# Changing an antibody's interface with an integration host factor-like protein

Our target is an integration host factor-like helix-two turn-helix domain-containing protein from Micrococcaceae, possibly just one domain of it.

Target sequence: MALKELTSEEREAARSKALQARTARADLKESFRAGKTTLQSVFETADVDDAIGRMRTVDLLQTLQGVGEVRAAKIMETCGISPNRRLRGLGRRQREALIAYIGR

Starting antibody Fv: VH: EVQLVQSGAEVKKPGESLKISCKGSGYTVTNYNVAWVRQMPGKGLEWMGMINMGNSDIRYSPSFQGQVTISADKSITTAYLQWSSLKASDTAMYYCARTTPLHPHSLFYWGQGTLVTVSS VL: DIVMTQTPLSSPVTLGQPASISCRSSQSLLNSKGYNQLSWLQQRPGQPPRLLIYKAINRVSGVPDRFSGSGAGTDFTLKISRVEAEDVGVYYCMQGLQDPWTFGGGTKVEIK

Predicted starting complex, target first:
């Protein structure tokens, strides 16, 4: 059974959506690094925006000054967050713990 | 989870004042807008204006400027819509709705609505 | 004010068949960052509006994938690939590019 071939319009739509998702994640990382956006804002947006919601928690934390992969993993461990957890997958207690730990 | 809970339905006479409320819960962020949207019976949706819950900036549709007052009490995460003197033509469903901090141009959360009936 | 024109006014559809709703704005909804500030809302009978699509093409998390948005600039389309009984209601486009924010007149989707 051959896979259904996408129309030209469907391919362009998929490309545009992928580009917007990449741009949204890059913009978020820059804003978070710069202190222009809080963790509370990130979590609320993650609940409605799949591009943000599917980001790994460890990747967001590594945008912070002085936080590399090892320190990000330790922060997550302290907050009870598994290493591969994505932002939307964080429960209320985990979100509150991370907000309290990071302070921003 | 984010929720917007509006005050209950109102039955009023022309000339009376009214203040209806929209209380947010399930979040602690403040940099978002709460909009008020009117739906007259059997009609579509109309943006009345909105307030930024962080800095208290208020914007009105020209059609509603001077006709209503939008305000907030940020300590209880509550936005208000207020008339000093109701008219029969104010009979409508009134919704509050809000943006998210990172998507300030779309209304992601909606209250259940407050039916306001103004009749003699 | 940006005028939002929806067509059709009514869209009776057989269950399981597609529906397509058009929205045209009187001026471009593209902002300086390249986003079209166009939303699609659903209002089921007796319920408040619900956001389905934001920035023209982005489905809100939890919205079924049978809903899709397309278009740019001044011409936008909401498609429902296979209409279900729960999709009955009125659909509105809305622009959030400039004040006052404005809505289309609505399109009633109903089962025939």
């Amino acid at each position: 059974m051959a896979l259904k071939e996408l129309t030209s319009e469907e391919r362009e739509a998929a490309r545009s959506k992928a580009l917007q998702a990449r741009t949204a994640r890059a913009d978020l990382k820059e804003s978070f690094r710069a202190g222009k956006t809080t963790l509370q804002s990130v979590f609320e947006t993650a609940d409605v925006d799949d591009a943000i919601g599917r980001m790994r928690t460890v990747d967001l934390l590594q945008t912070l000054q002085g936080v590399g992969e090892v320190r990000a993993a330790k922060i997550m461990e302290t907050c009870g967050i598994s290493p591969n957890r994505r932002l939307r997958g964080l429960g209320r207690r985990q979100r509150e713990a991370l907000i309290a730990y990071i302070g921003r | 989870e984010v929720q917007l809970v509006q005050s209950g339905a109102e039955v009023k006479k022309p000339g009376e004042s009214l203040k209806i409320s929209c209380k947010g819960s399930g979040y602690t962020v403040t940099n978002y807008n709460v909009a008020w949207v009117r739906q007259m019976p059997g009609k579509g949706l109309e943006w009345m204006g909105m307030i930024n819950m962080g800095n208290s900036d208020i914007r009105y549709s020209p059609s509603f400027q001077g006709q209503v007052t939008i305000s907030a009490d940020k300590s209880i995460t509550t936005a208000y819509l207020q008339w000093s003197s109701l008219k029969a033509s104010d009979t409508a469903m009134y919704y509050c709705a809000r943006t998210t901090p990172l998507h300030p141009h779309s209304l992601f959360y909606w209250g259940q609505g407050t039916l306001v009936t103004v009749s003699s | 004010d940006i005028v939002m024109t929806q067509t059709p006014l009514s869209s009776p559809v057989t269950l399981g068949q597609p529906a397509s709703i058009s929205c045209r704005s009187s001026q471009s909804l593209l902002n300086s960052k390249g986003y079209n500030q166009l939303s699609w809302l659903q209002q089921r009978p007796g319920q408040p509006p619900r956001l389905l699509i934001y920035k023209a093409i982005n489905r809100v998390s939890g919205v079924p994938d049978r809903f899709s948005g397309s278009g740019a600039g001044t011409d936008f389309t909401l498609k429902i690939s296979r209409v279900e009984a729960e999709d009955v209601g009125v659909y509105y486009c809305m622009q959030g590019l400039q004040d006052p924010w404005t809505f289309g007149g609505g399109t009633k989707v109903e089962i025939k």

The site is mostly helical, centred on target Gln40 to Asp50, where acidic Glu44 and Asp49 lie among Ser41, Thr45 and Val48. VH meets this stretch mainly through CDR-H3, while VL reaches its far end and the helix bearing target Lys17 and Gln20.

Antibody residues carry a VH or VL label and are numbered sequentially along each chain. Every structure and outcome we discuss is computed, with nothing measured. Each mutant is made from the running best and compared with it, and only improvements carry forward.

## VH Leu102Asn

The predicted outcome of VH Leu102Asn for target engagement is a loss. This CDR-H3 leucine rests against target Thr37 and Thr45. Asparagine hydrogen-bonds to Thr45 but lets go of Thr37, suggesting that nonpolar coverage is worth more here than a polar bond.

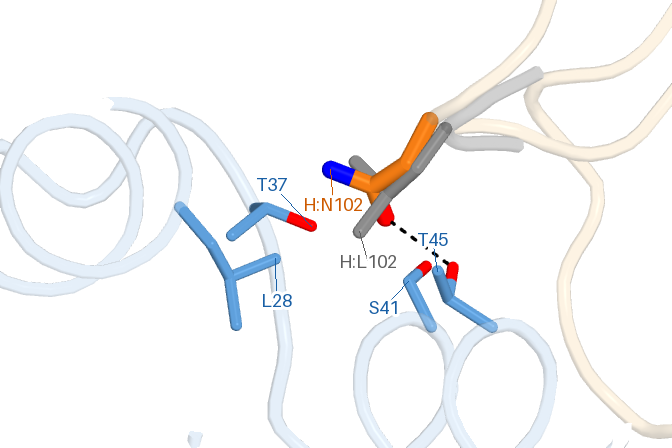
VH Leu102Asn, with the old side chain gray, the new one orange, and target Leu28, Thr37, Ser41 and Thr45 blue. In every panel, a dashed line is a polar contact in that particular model; the discussion ignores those that don't recur across predictions.

## VH Arg98His

The VH Arg98His mutant's predicted affinity decreases. Arginine, at the base of CDR-H3, forms a salt bridge with target Glu44. Histidine, shorter and mostly uncharged, finds no lasting contact.

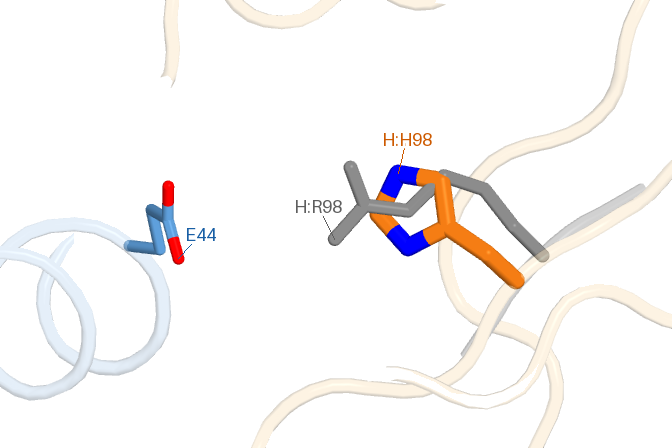
VH Arg98His beside target Glu44.

## VH Leu102Trp

Here VH Leu102Trp keeps modelled binding about steady. Tryptophan retains target Thr37 and Thr45 and spreads onto Asp27, Leu28 and Ser31. Elsewhere, VH Tyr27 gains contacts while VH His103 loses its packing against target Asp49. A larger hydrophobic group seems to fit without net benefit, so leucine stays.

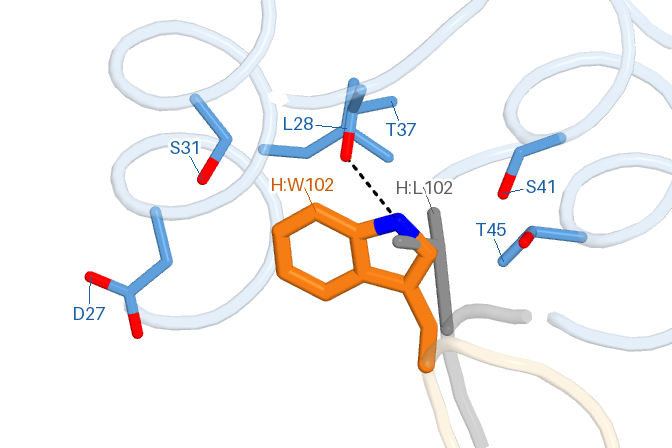
VH Leu102Trp among target Asp27, Leu28, Ser31, Thr37 and Thr45.

## VH Val29Leu

For VH Val29Leu, the computed outcome is essentially no change. Valine, in CDR-H1, touches target Gln40, whereas leucine has no consistent partner. That contact probably contributes little.

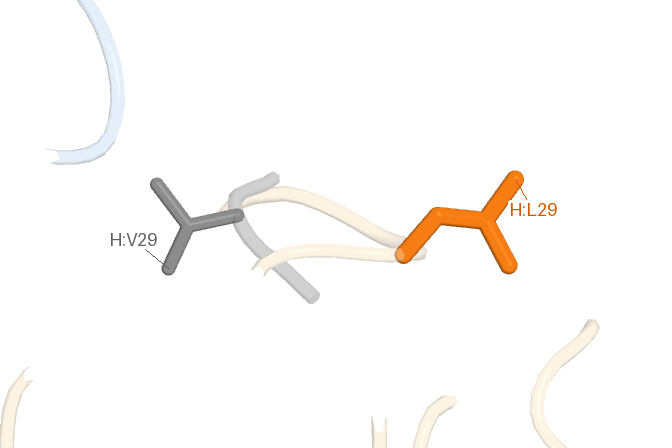
VH Val29Leu, with the old binder laid onto the new pose and no target residue close enough to draw.

## VL Ile57Glu

With VL Ile57Glu, expected affinity falls. This CDR-L2 isoleucine lies along target Ser16, Lys17 and Gln20. You might expect glutamate to pair with the lysine, but it only hydrogen-bonds to Gln20, apparently a poor exchange for the packing.

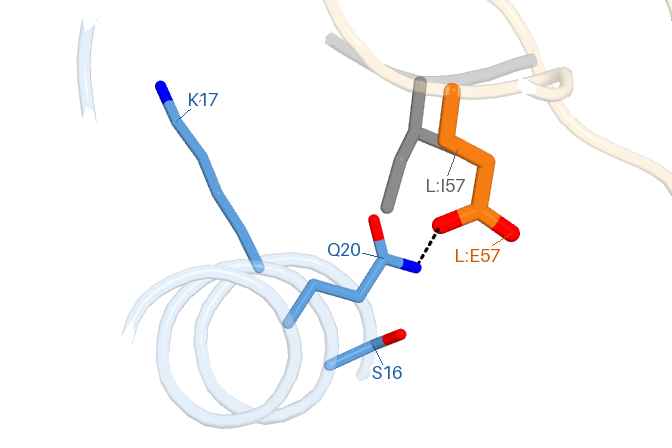
VL Ile57Glu against target Ser16, Lys17 and Gln20.

## VL Tyr54Phe

Here VL Tyr54Phe raises predicted binding. Removing this framework tyrosine's hydroxyl replaces a hydrogen bond to target Asp49 with packing against the same residue. In CDR-L2, VL Ser61 gains a hydrogen bond to the backbone of target Val48, so perhaps the plain ring lets this region settle more snugly. This mutant becomes the running best.

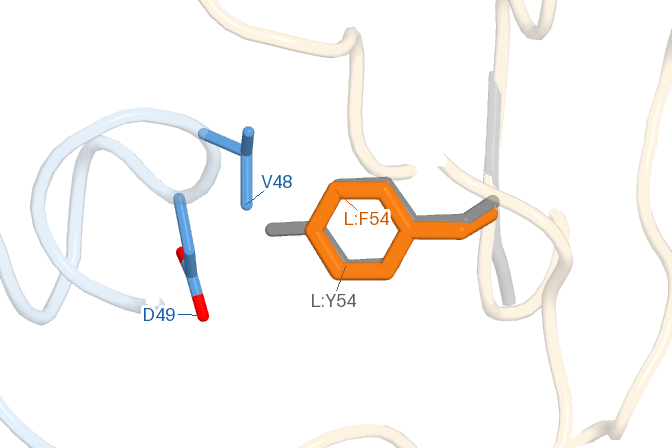
VL Tyr54Phe beside target Val48 and Asp49.

## VH Val29Ser

The modelled result of VH Val29Ser is no real change. Valine's contact with target Gln40 gives way to a backbone hydrogen bond to Glu44. Since both a larger and a smaller residue are tolerated, this side chain appears to matter little.

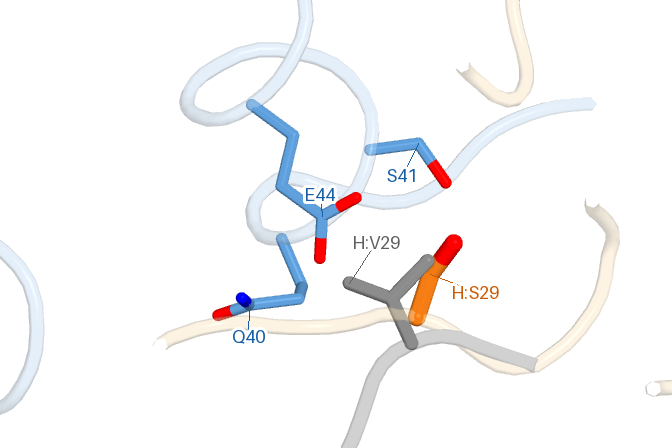
VH Val29Ser near target Gln40, Ser41 and Glu44.

## VH Arg98His on the VL Tyr54Phe background

On this background, the VH Arg98His mutant's computed affinity drops again. The salt bridge to target Glu44 disappears, and a new contact between VH Pro101 and that glutamate does not seem to compensate.

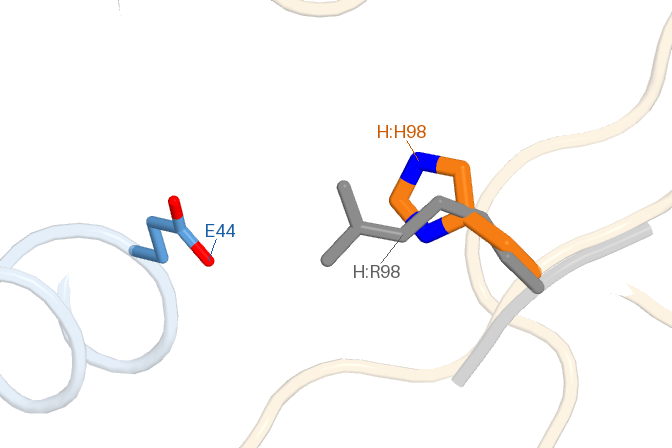
VH Arg98His with target Glu44.

## VH Thr28Leu

VH Thr28Leu leaves predicted binding about level. Threonine and leucine both merely graze target Gln40, so this CDR-H1 position probably lies too near the rim for the extra hydrophobic surface to count.

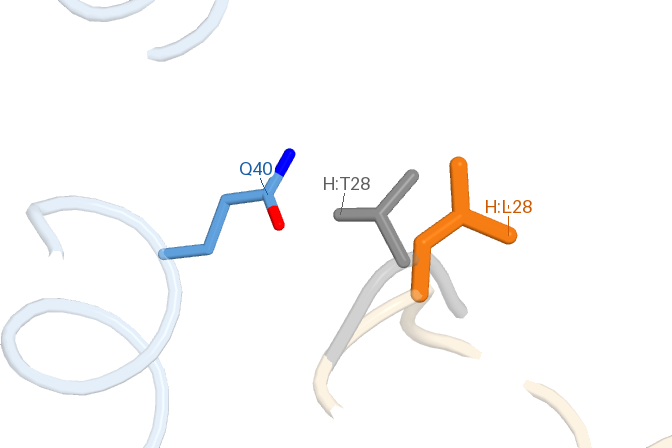
VH Thr28Leu near target Gln40.

## VH Arg98Tyr

The expected outcome of VH Arg98Tyr is a loss of engagement. Tyrosine gives up the salt bridge and makes no stable contact, although VH Tyr27 now touches target Glu44. Aromatic bulk appears to be no substitute for positive charge.

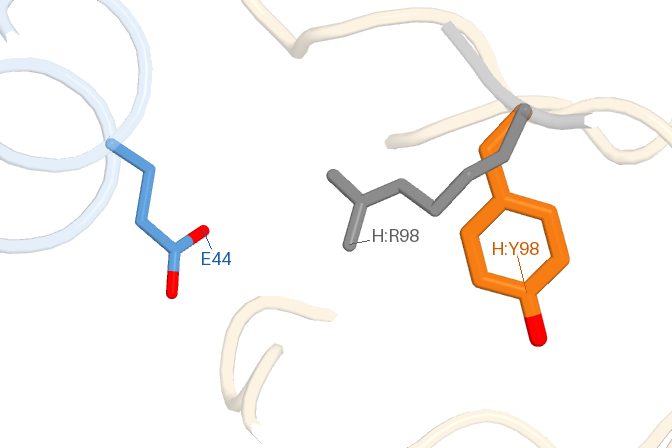
VH Arg98Tyr beside target Glu44.

## VH Thr100Arg

The VH Thr100Arg mutant's predicted affinity falls steeply. This CDR-H3 threonine only brushes target Glu44, Thr45 and Val48. Arginine may be too large for the space, despite the nearby acid, but the complex cannot be modelled reliably, so we have no new contacts to check that against.

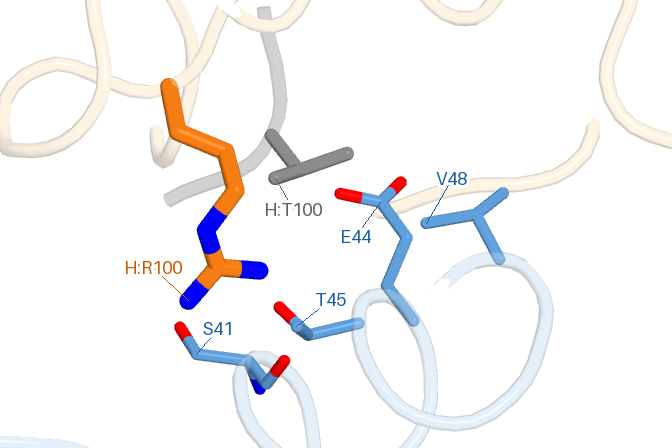
VH Thr100Arg laid onto the earlier design's pose, with target Ser41, Glu44, Thr45 and Val48.

## VH Tyr109Pro

Here VH Tyr109Pro greatly lowers modelled binding. Tyrosine, at the end of CDR-H3, leans on target Val48. Proline loses that contact, and the antibody shifts. CDR-H1 picks up hydrogen bonds to target Ser41 and Glu44, but the VH Arg98 salt bridge goes, along with packing by VH Val29 and VH Pro101. Both the missing aromatic ring and proline's constrained backbone could be responsible.

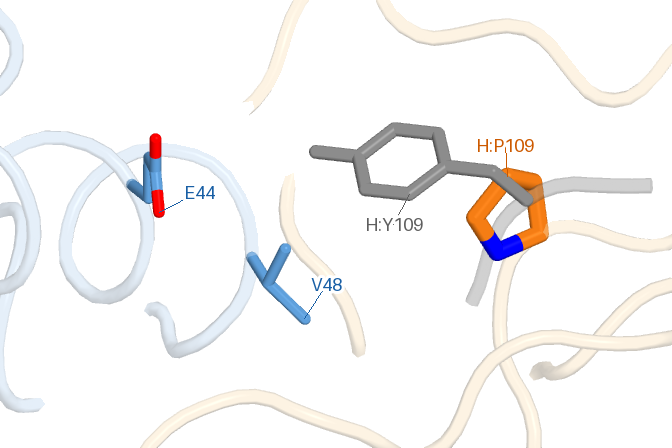
VH Tyr109Pro with target Glu44 and Val48.

## VH Arg98Gln

For VH Arg98Gln, the computed outcome is a loss. Neutral glutamine scarcely reaches target Glu44, where arginine makes its salt bridge. Together with histidine and tyrosine, it points to a need for both length and charge.

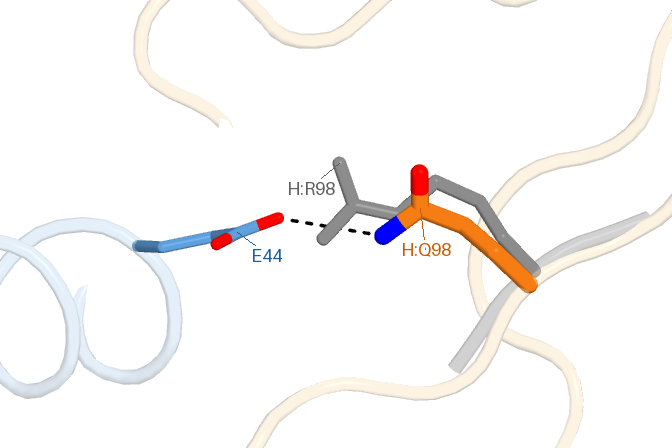
VH Arg98Gln beside target Glu44.

## VH Pro101Ala

The VH Pro101Ala mutant's predicted affinity increases. Proline, in CDR-H3, sits against target Ser41, while alanine makes a backbone hydrogen bond to Glu44, plausibly using the amide hydrogen that proline lacks. VH Thr100 also settles against target Glu44, and VH Leu102 against Ser41. The change joins VL Tyr54Phe in the running best.

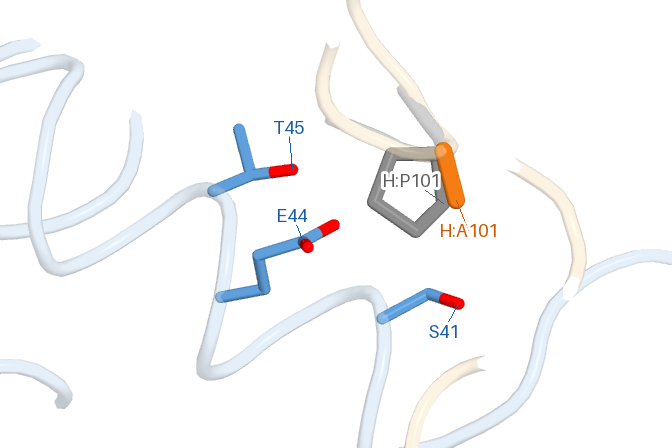
VH Pro101Ala near target Ser41, Glu44 and Thr45.

## VH His103Tyr

Here VH His103Tyr strengthens expected binding. Both CDR-H3 rings contact target Thr45 and Asp49 and hydrogen-bond to Asp49, so their own contacts do not explain the gain. Next door, VH Leu102 trades target Thr45 for Leu28, possibly a better hydrophobic match. We carry this change forward too.

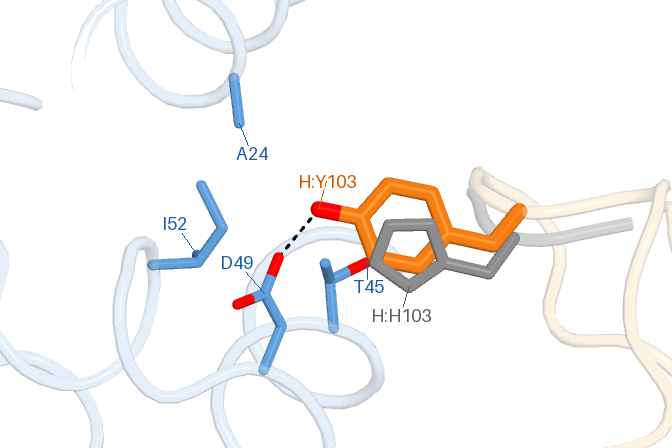
VH His103Tyr among target Ala24, Thr45, Asp49 and Ile52.

## VH Thr100His

The predicted result of VH Thr100His is a loss. Histidine keeps threonine's packing against target Glu44, adds a hydrogen bond to it, and reaches Val48. However, VH Ala101 loses its bond to target Glu44, VL Tyr35 loses its bond to the backbone of target Ala24, and VH Leu102 moves from target Ser41 to Thr45. As with arginine, extra bulk here seems to disturb the surrounding fit.

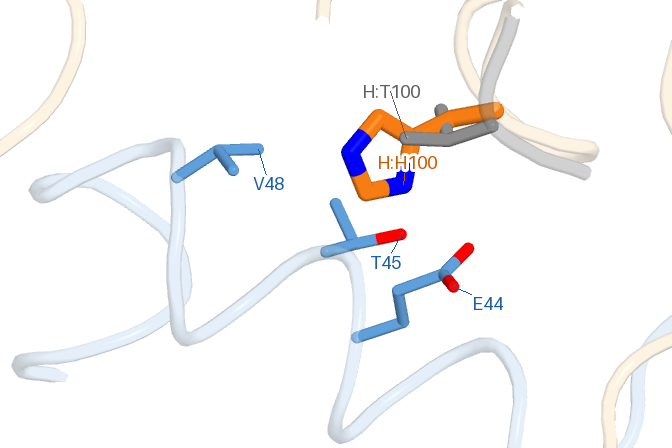
VH Thr100His beside target Glu44, Thr45 and Val48.

## VL Tyr54Phe + VH Pro101Ala + VH His103Tyr

The overall best combines these three changes. It is predicted to bind far better than the starting antibody, and its interface is modelled with confidence.

Final sequence: VH: EVQLVQSGAEVKKPGESLKISCKGSGYTVTNYNVAWVRQMPGKGLEWMGMINMGNSDIRYSPSFQGQVTISADKSITTAYLQWSSLKASDTAMYYCARTTALYPHSLFYWGQGTLVTVSS VL: DIVMTQTPLSSPVTLGQPASISCRSSQSLLNSKGYNQLSWLQQRPGQPPRLLIFKAINRVSGVPDRFSGSGAGTDFTLKISRVEAEDVGVYYCMQGLQDPWTFGGGTKVEIK

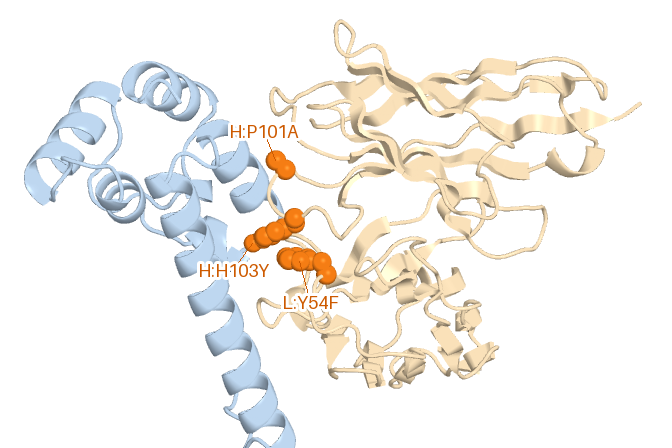
The final complex, with the target pale blue, the antibody pale orange, and the changed side chains as orange spheres.

So what does this target want? Around target Glu44, the predictions favor a long, positive arginine at VH 98, a compact threonine at VH 100, and alanine at VH 101 with its backbone free to hydrogen-bond. They favor a hydrophobic residue at VH 102 and, against target Asp49, tyrosine at VH 103 and phenylalanine at VL 54.

VH Phe108 and VH Tyr109 cover target Val48, VL Ile57 lies along target Lys17 and Gln20, and VL Ser61 hydrogen-bonds to target Val48 through Asp50 and to Arg88. No mutant tests VH Phe108 or VL Ser61, so their roles rest on modelled contacts alone.

VH 28 and VH 29 tolerate the changes tried. What the predictions disfavor is removing the charge at VH 98, adding bulk at VH 100, putting proline at VH 109, or trading nonpolar packing at VH 102 or VL 57 for a hydrogen bond.